Researcher: Which surface of the target does this binder cover?

Modeller: The target is an HTH gntR-type domain-containing protein, and the 66-residue minibinder covers a patch of helices, strands and a loop, where hydrophobic side chains lie among charged ones. Every structure and every effect on binding here is computed, a judgement from a model's assessment of the interface rather than a measurement.

Researcher: The target sequence is: MNYPIDNLKHSYLGSGIYGLLREALITGRFQPNDRLRIRDLAEQLGTSVTPVRDAILQLAKEQALVLQTPRDIRVPMLTSRQYLEIRSIRLALEGLAAETAAALVTPQQLERLEACIRNNLAAIQDNNLAAALTHNHEFHYALTEIAAMPVLSGLLDGLWMRTGPLIARAYSSFNERMAIDHHWDVLAALKNGDGAAAREAICADILDGSQKMLEYVQLEHD

The starting binder is: SILEALRAGTPAALEELAKMSATDLFFEGMRGLMQFDEEDGDAEEETERAYQNLMRTVERIRRRDQ

Here is the predicted structure of the unmutated complex.
């Protein structure tokens, strides 16, 4: 059977570089408005500029990077309107994931979630922001995995790439309630098989952290 | 090619590019322009001129389609 599509080009080192940049965005290793220079990235990664350029173009198509000019590539600065729309979508999708997870979670998954919370807290106490942000994302991601909803996980992935830098900027000013306490409430709801409580707890986590994130969004201009 | 049309910058060349969607033109144009090295001053001026032709054409398409 011949499909009505053109032949694919050979896959590239660029898909590996895309994955590295994607992970860095999701876990907040970049700050809003950070500039990425293709040559500097290629040198750091030990590769030519071509696969770096291709990865950056793919991320820009996904709105995870901004091409100001051919030589000025930036991590986006979300406006308040953009952030609030993304927050609304996260509430709906992560709420659904948490609710669904409550009916499906296993004892091993509960143990992993608890370890994730404890590792996040330990990273905060050690002033290890990068590890704390990684564990924060892992907790939210795990809900989609437990729910067995890979389509939903893929949608959230795009939103996390766009908000990860903002989360990172705001996270150092979170108190323990904002960073950790709601995750304990999610875990308690999952232990009880209480989908409505799990949904409410993850949404409270997102809304509580949102107050700090709104301090760092880009203001609208005339 | 798209890059050749952007460098030429003639009304006929840019009108041919205006047949593309604004999004496709932007990313295909940027792909071509992102290949130049910052060390070459002549290439930098040529790249800037082509970039201005790109953005002018993209903006024209966006206004037309609005």

Each round alters the template, the best design so far. What happens with methionine 30 to glycine plus glutamate 44 to glutamine?

Modeller: The pair is predicted to be very harmful. In the template, Met30 on binder helix 3 rests against target Leu67, Thr69 and Pro70, while Glu44 on helix 4 forms a salt bridge with target Arg71. Glycine removes the side chain and glutamine the charge. The variant cannot be placed reliably, and either loss could be responsible.

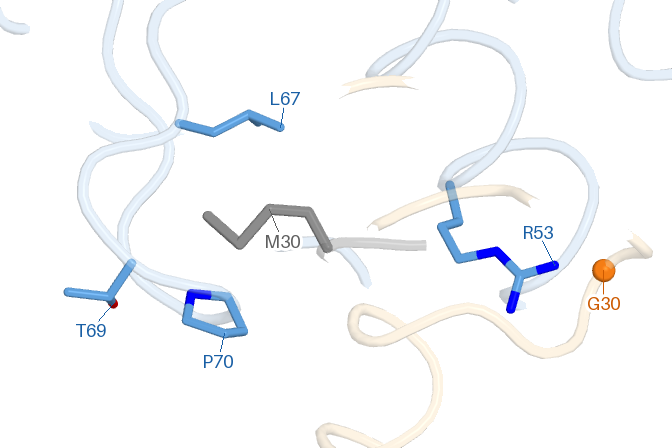
Methionine 30 to glycine, overlaid on the template's pose, with the old side chain gray, the new residue orange and target Arg53, Leu67, Thr69 and Pro70 blue. Here and below, any dashes link polar atoms that lie close in one sampled model; the text counts only contacts that most of the models share.

Researcher: And aspartate 37 to tryptophan with tyrosine 51 to glutamine?

Modeller: That scores below the template. Binder Asp37 only grazes target Arg39 and Arg71, whereas tryptophan lies against Arg71. On helix 4, Gln51 keeps tyrosine's contacts with target Thr69 and Pro70 but loses its hydrogen bond to the Gln68 backbone. That loss may outweigh a new salt bridge from binder Glu38 to target Arg53, though neither substitution is isolated.

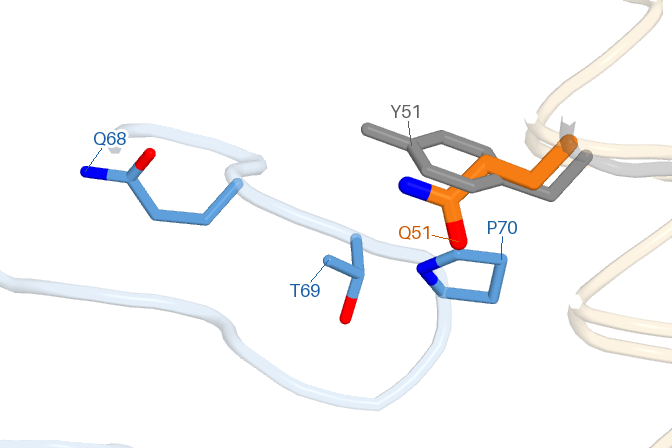
Tyrosine 51 to glutamine, beside target Gln68, Thr69 and Pro70.

Researcher: What about leucine 33 to glutamate?

Modeller: It scores far below the template. Leu33, on binder helix 3, covers target Pro70, and with glutamate no dependable pose emerges. Burying a charge against that nonpolar ring is probably costly.

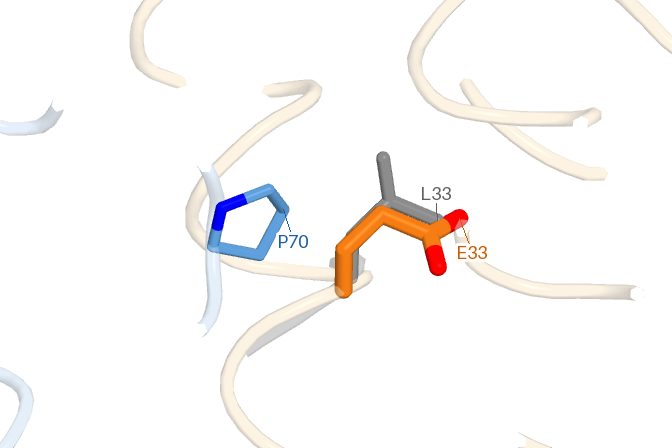
Leucine 33 to glutamate, beside target Pro70.

Researcher: How does arginine 31 to phenylalanine fare?

Modeller: It is predicted to be harmful. Arg31, on binder helix 3, touches target Leu57 and forms a salt bridge with Asp54, although it sits near the like-charged Arg53. Phenylalanine lies against Arg53 and Leu57 without the bridge, and binder Phe26 and Met34 lose contact with target Leu67 and Leu57, respectively. A rigid, uncharged ring may suit this partly charged spot poorly.

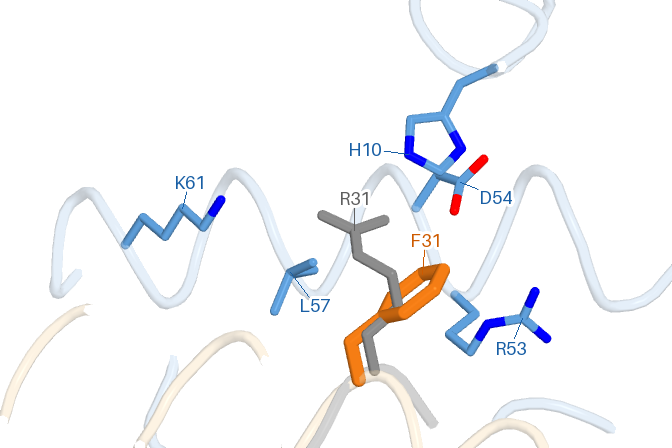
Arginine 31 to phenylalanine, with target His10, Arg53, Asp54, Leu57 and Lys61.

Researcher: And phenylalanine 26 to isoleucine?

Modeller: This scores below the template. The ring on binder helix 3 reaches target Leu67, while the shorter isoleucine makes no lasting contact. The lost reach seems to matter, even though binder Asp37 gains a salt bridge with target Arg71.

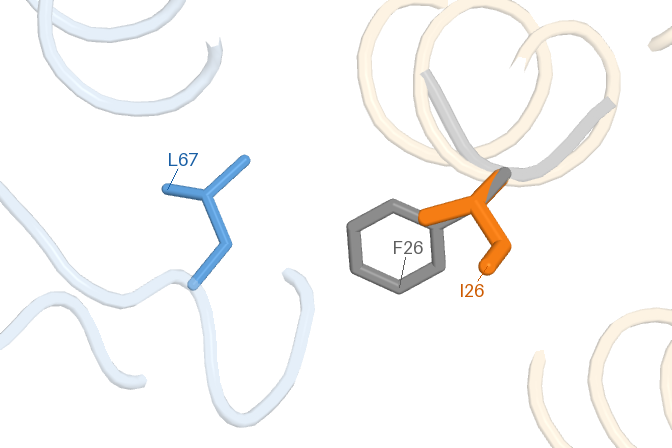
Phenylalanine 26 to isoleucine, with target Leu67.

Researcher: What comes of arginine 31 to histidine with glutamate 38 to aspartate?

Modeller: Together they are predicted to be harmful. Binder His31 touches target Arg53 and Leu57, trading the Asp54 salt bridge for a hydrogen bond. Farther along helix 3, Glu38 leans on target Arg71, but the shorter aspartate has no steady partner. Either change could contribute.

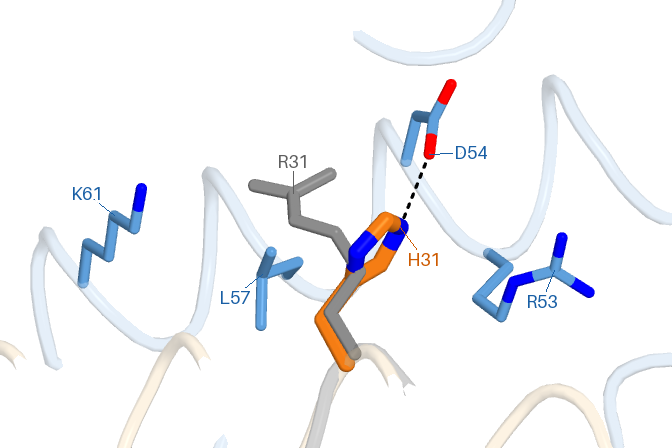
Arginine 31 to histidine, with target Arg53, Asp54, Leu57 and Lys61.

Researcher: What does methionine 30 to leucine do?

Modeller: The variant scores far below the template. It has no reliable pose to compare with methionine's fit against target Leu67, Thr69 and Pro70. Since leucine is also hydrophobic, the site probably needs methionine's flexible, unbranched shape.

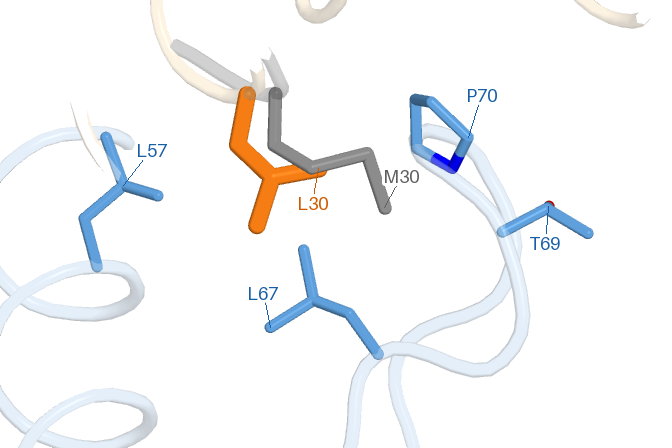
Methionine 30 to leucine, with target Leu57, Leu67, Thr69 and Pro70.

Researcher: And leucine 33 to tryptophan with methionine 34 to isoleucine?

Modeller: These are predicted to be very harmful. Both original residues meet target Pro70, and binder Met34 also reaches target Arg53, Leu57 and Leu67. The variant's placement is uncertain. Extra bulk at 33 or branching at 34 could spoil a close fit.

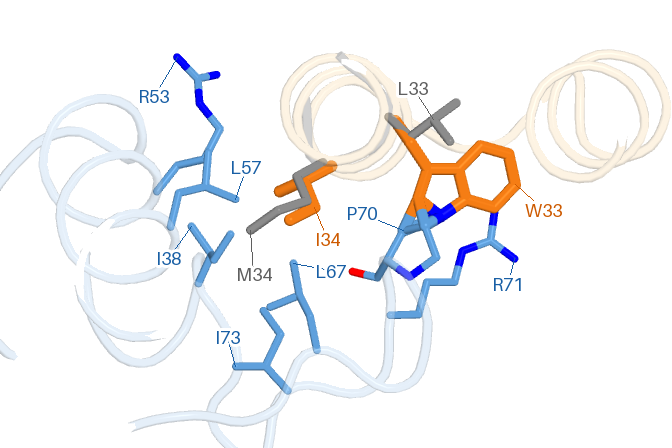
Methionine 34 to isoleucine and leucine 33 to tryptophan, with target residues including Arg53, Leu57, Leu67 and Pro70.

Researcher: How about phenylalanine 36 to tyrosine?

Modeller: It is predicted to be harmless, scoring about level, and the template stays. Phe36 on binder helix 3 only brushes target Arg71, and tyrosine makes no persistent contact, so the added hydroxyl probably has little to affect.

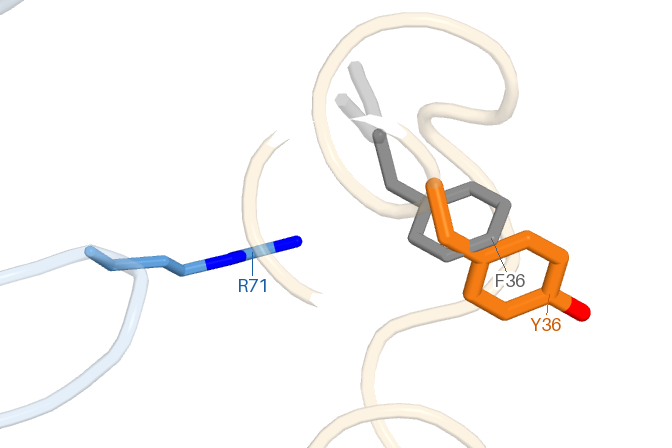
Phenylalanine 36 to tyrosine, with target Arg71.

Researcher: And aspartate 40 to asparagine?

Modeller: That scores above the template and replaces it. Neither residue holds a target contact from this position in the loop between binder helices 3 and 4. Elsewhere, binder Asp37 gains a salt bridge with target Arg71 and binder Glu38 meets target Arg53, while binder Met34 leaves target Leu67. Removing a charge from an acidic stretch may help the loop settle, but that bridge also appears in variants that do not improve, so the contacts leave the gain unexplained.

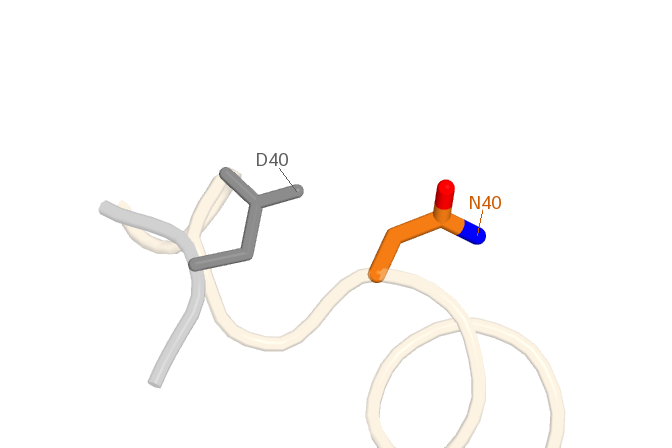
Aspartate 40 to asparagine, with the old binder overlaid on the new pose and no target residue near enough to draw.

Researcher: What about glycine 41 to proline with tyrosine 51 to histidine?

Modeller: The pair is predicted to be helpful, and both join Asn40 in the template. In the binder loop, Pro41 keeps glycine's backbone hydrogen bond to target Arg71. Binder His51, like tyrosine, bonds to the target's Gln68 backbone and rests on Thr69 and Pro70. Proline may stiffen the loop, or the smaller ring may fit better; the unchanged contacts cannot tell us.

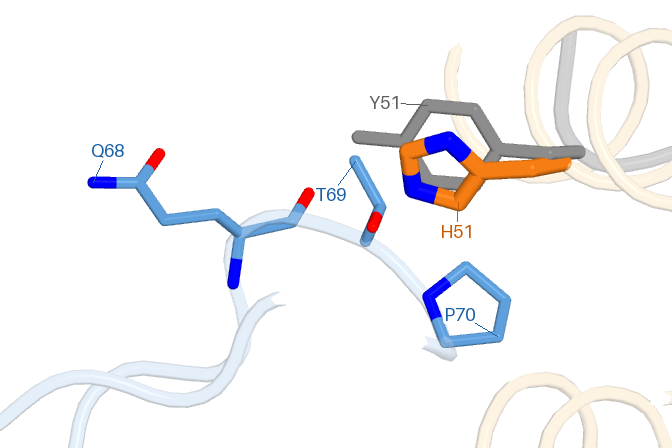
Tyrosine 51 to histidine, beside target Gln68, Thr69 and Pro70.

Researcher: How does phenylalanine 26 to tyrosine compare?

Modeller: It scores about level with the template and is not kept. Packing against target Leu67 gives way to a hydrogen bond with its backbone, and binder Phe27 also loses touch with that leucine. The gain and losses may cancel.

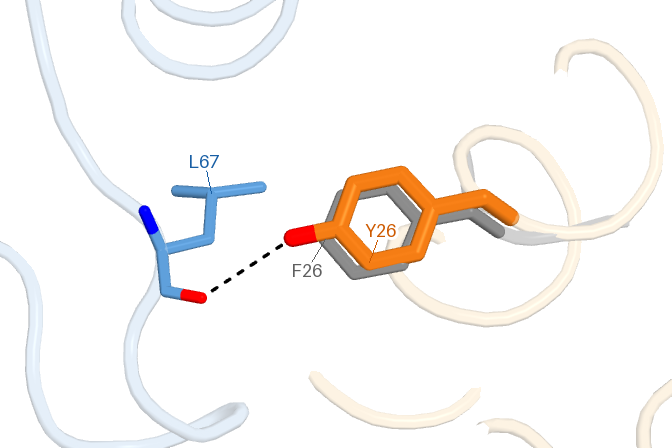
Phenylalanine 26 to tyrosine, with target Leu67.

Researcher: And phenylalanine 26 to isoleucine with glutamate 44 to alanine?

Modeller: This combination is predicted to be harmful. Binder Ile26 again loses target Leu67, and Ala44 merely skims target Arg71, where glutamate supplies both packing and a salt bridge. Isoleucine alone scores below the earlier template, so alanine's share is unclear.

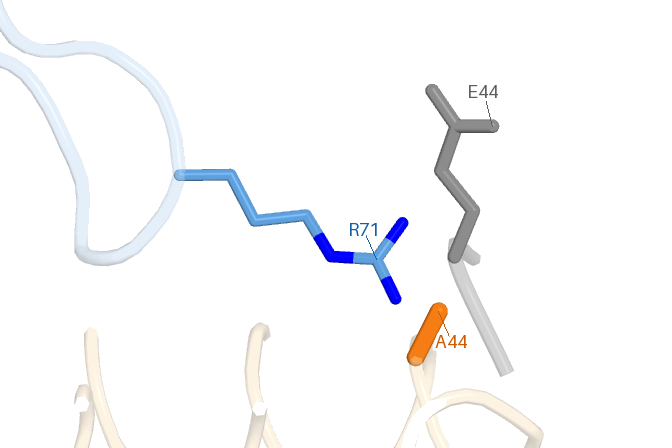
Glutamate 44 to alanine, with target Arg71.

Researcher: What follows from arginine 31 to tyrosine with leucine 33 to tyrosine?

Modeller: The design scores far below the template. The original residues engage target Asp54, Leu57 and Pro70, whereas the variant has no trustworthy pose. Two bulky rings may crowd this face of the helix, but their effects cannot be separated.

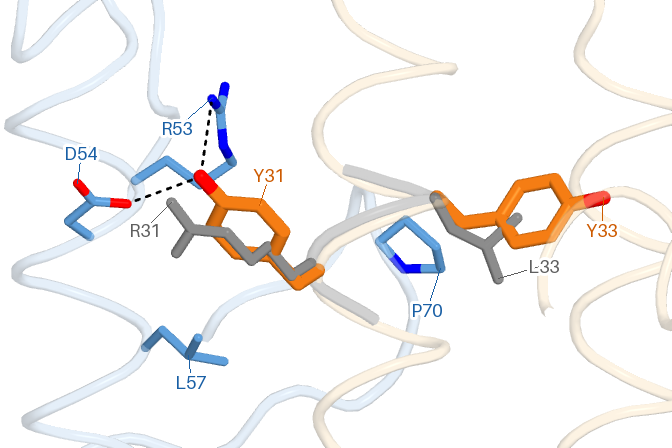
Arginine 31 to tyrosine and leucine 33 to tyrosine, with target Arg53, Asp54, Leu57 and Pro70.

Researcher: And arginine 31 to lysine?

Modeller: Lysine is predicted to be harmless, with no clear gain, so arginine stays. It still touches target Leu57, but loses both the Asp54 salt bridge and the unfavorable closeness to Arg53. The bridge itself therefore looks dispensable, and a long, flexible, positive side chain may be what counts.

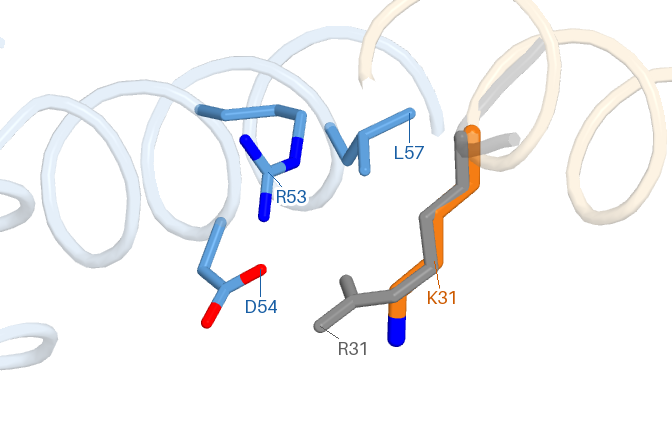
Arginine 31 to lysine, with target Arg53, Asp54 and Leu57.

Researcher: What does methionine 30 to leucine do on the current template?

Modeller: Again it is predicted to be very harmful. This time there is a pose to inspect: leucine keeps target Leu67 and Pro70 but misses Thr69, and binder Phe26 and Phe27 both lose target Leu67. Its branched shape seems to disturb the neighbors' packing too.

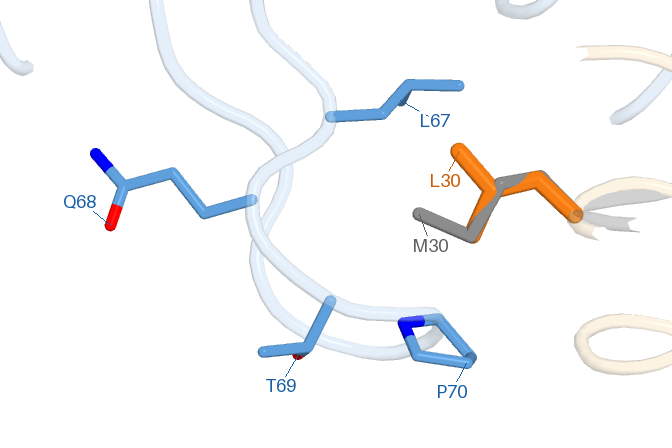
Methionine 30 to leucine, with target Leu67, Gln68, Thr69 and Pro70.

Researcher: And methionine 34 to tryptophan with aspartate 37 to proline?

Modeller: That scores far below the template. Binder Met34 nestles against target Arg53, Leu57 and Pro70, and binder Asp37 pairs with target Arg71, but the variant cannot be positioned with confidence. Tryptophan may be too large, while proline removes a charge and could distort helix 3.

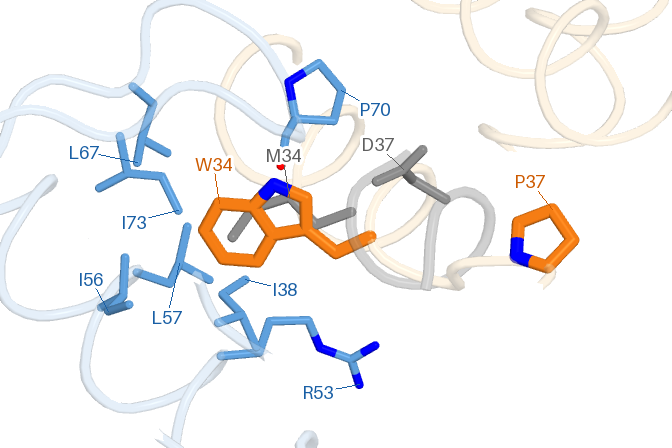
Methionine 34 to tryptophan and aspartate 37 to proline, with target residues including Arg53, Leu57, Leu67 and Pro70.

Researcher: Which design is best overall?

Modeller: The one carrying aspartate 40 to asparagine, glycine 41 to proline and tyrosine 51 to histidine. It scores far above the start, with a confidently predicted interface.

Its sequence is: SILEALRAGTPAALEELAKMSATDLFFEGMRGLMQFDEENPDAEEETERAHQNLMRTVERIRRRDQ

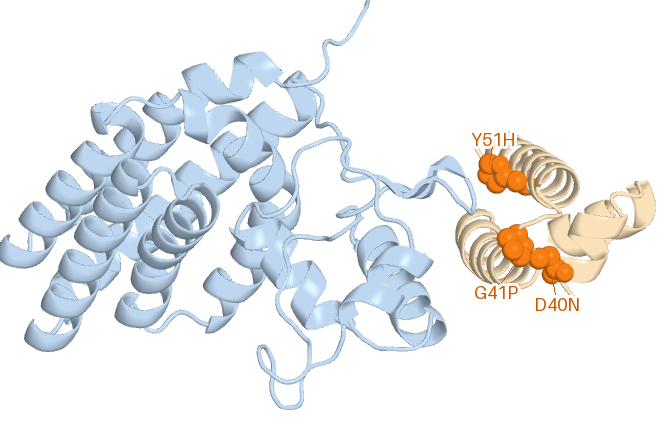
The final complex, with the target pale blue, the binder pale orange and the substituted binder side chains Asn40, Pro41 and His51 as orange spheres.

Researcher: So what does this target want from a binder?

Modeller: The predictions favor a hydrophobic face on binder helix 3, with Phe26, Phe27, Met30, Leu33 and Met34 covering the target around Leu57, Ala60, Leu67 and Pro70. The evidence is strongest for methionine at 30 and against glutamate at 33. Position 26 accepts phenylalanine or tyrosine, and 31 arginine or lysine.

Around that face, the preferred design sets binder Asp37 and Glu44 against target Arg71, and binder Glu38 against target Arg53. It has neutral asparagine at 40, and proline at 41 together with a histidine at 51 that hydrogen bonds to the target's Gln68 backbone.

The predictions argue against isoleucine at 26, leucine at 30 and phenylalanine at 31. Less certainly, because the evidence comes from paired substitutions, they also discourage large rings at 33 or 34, proline within helix 3, and shortening or neutralizing the acidic side chains that face the target's arginines.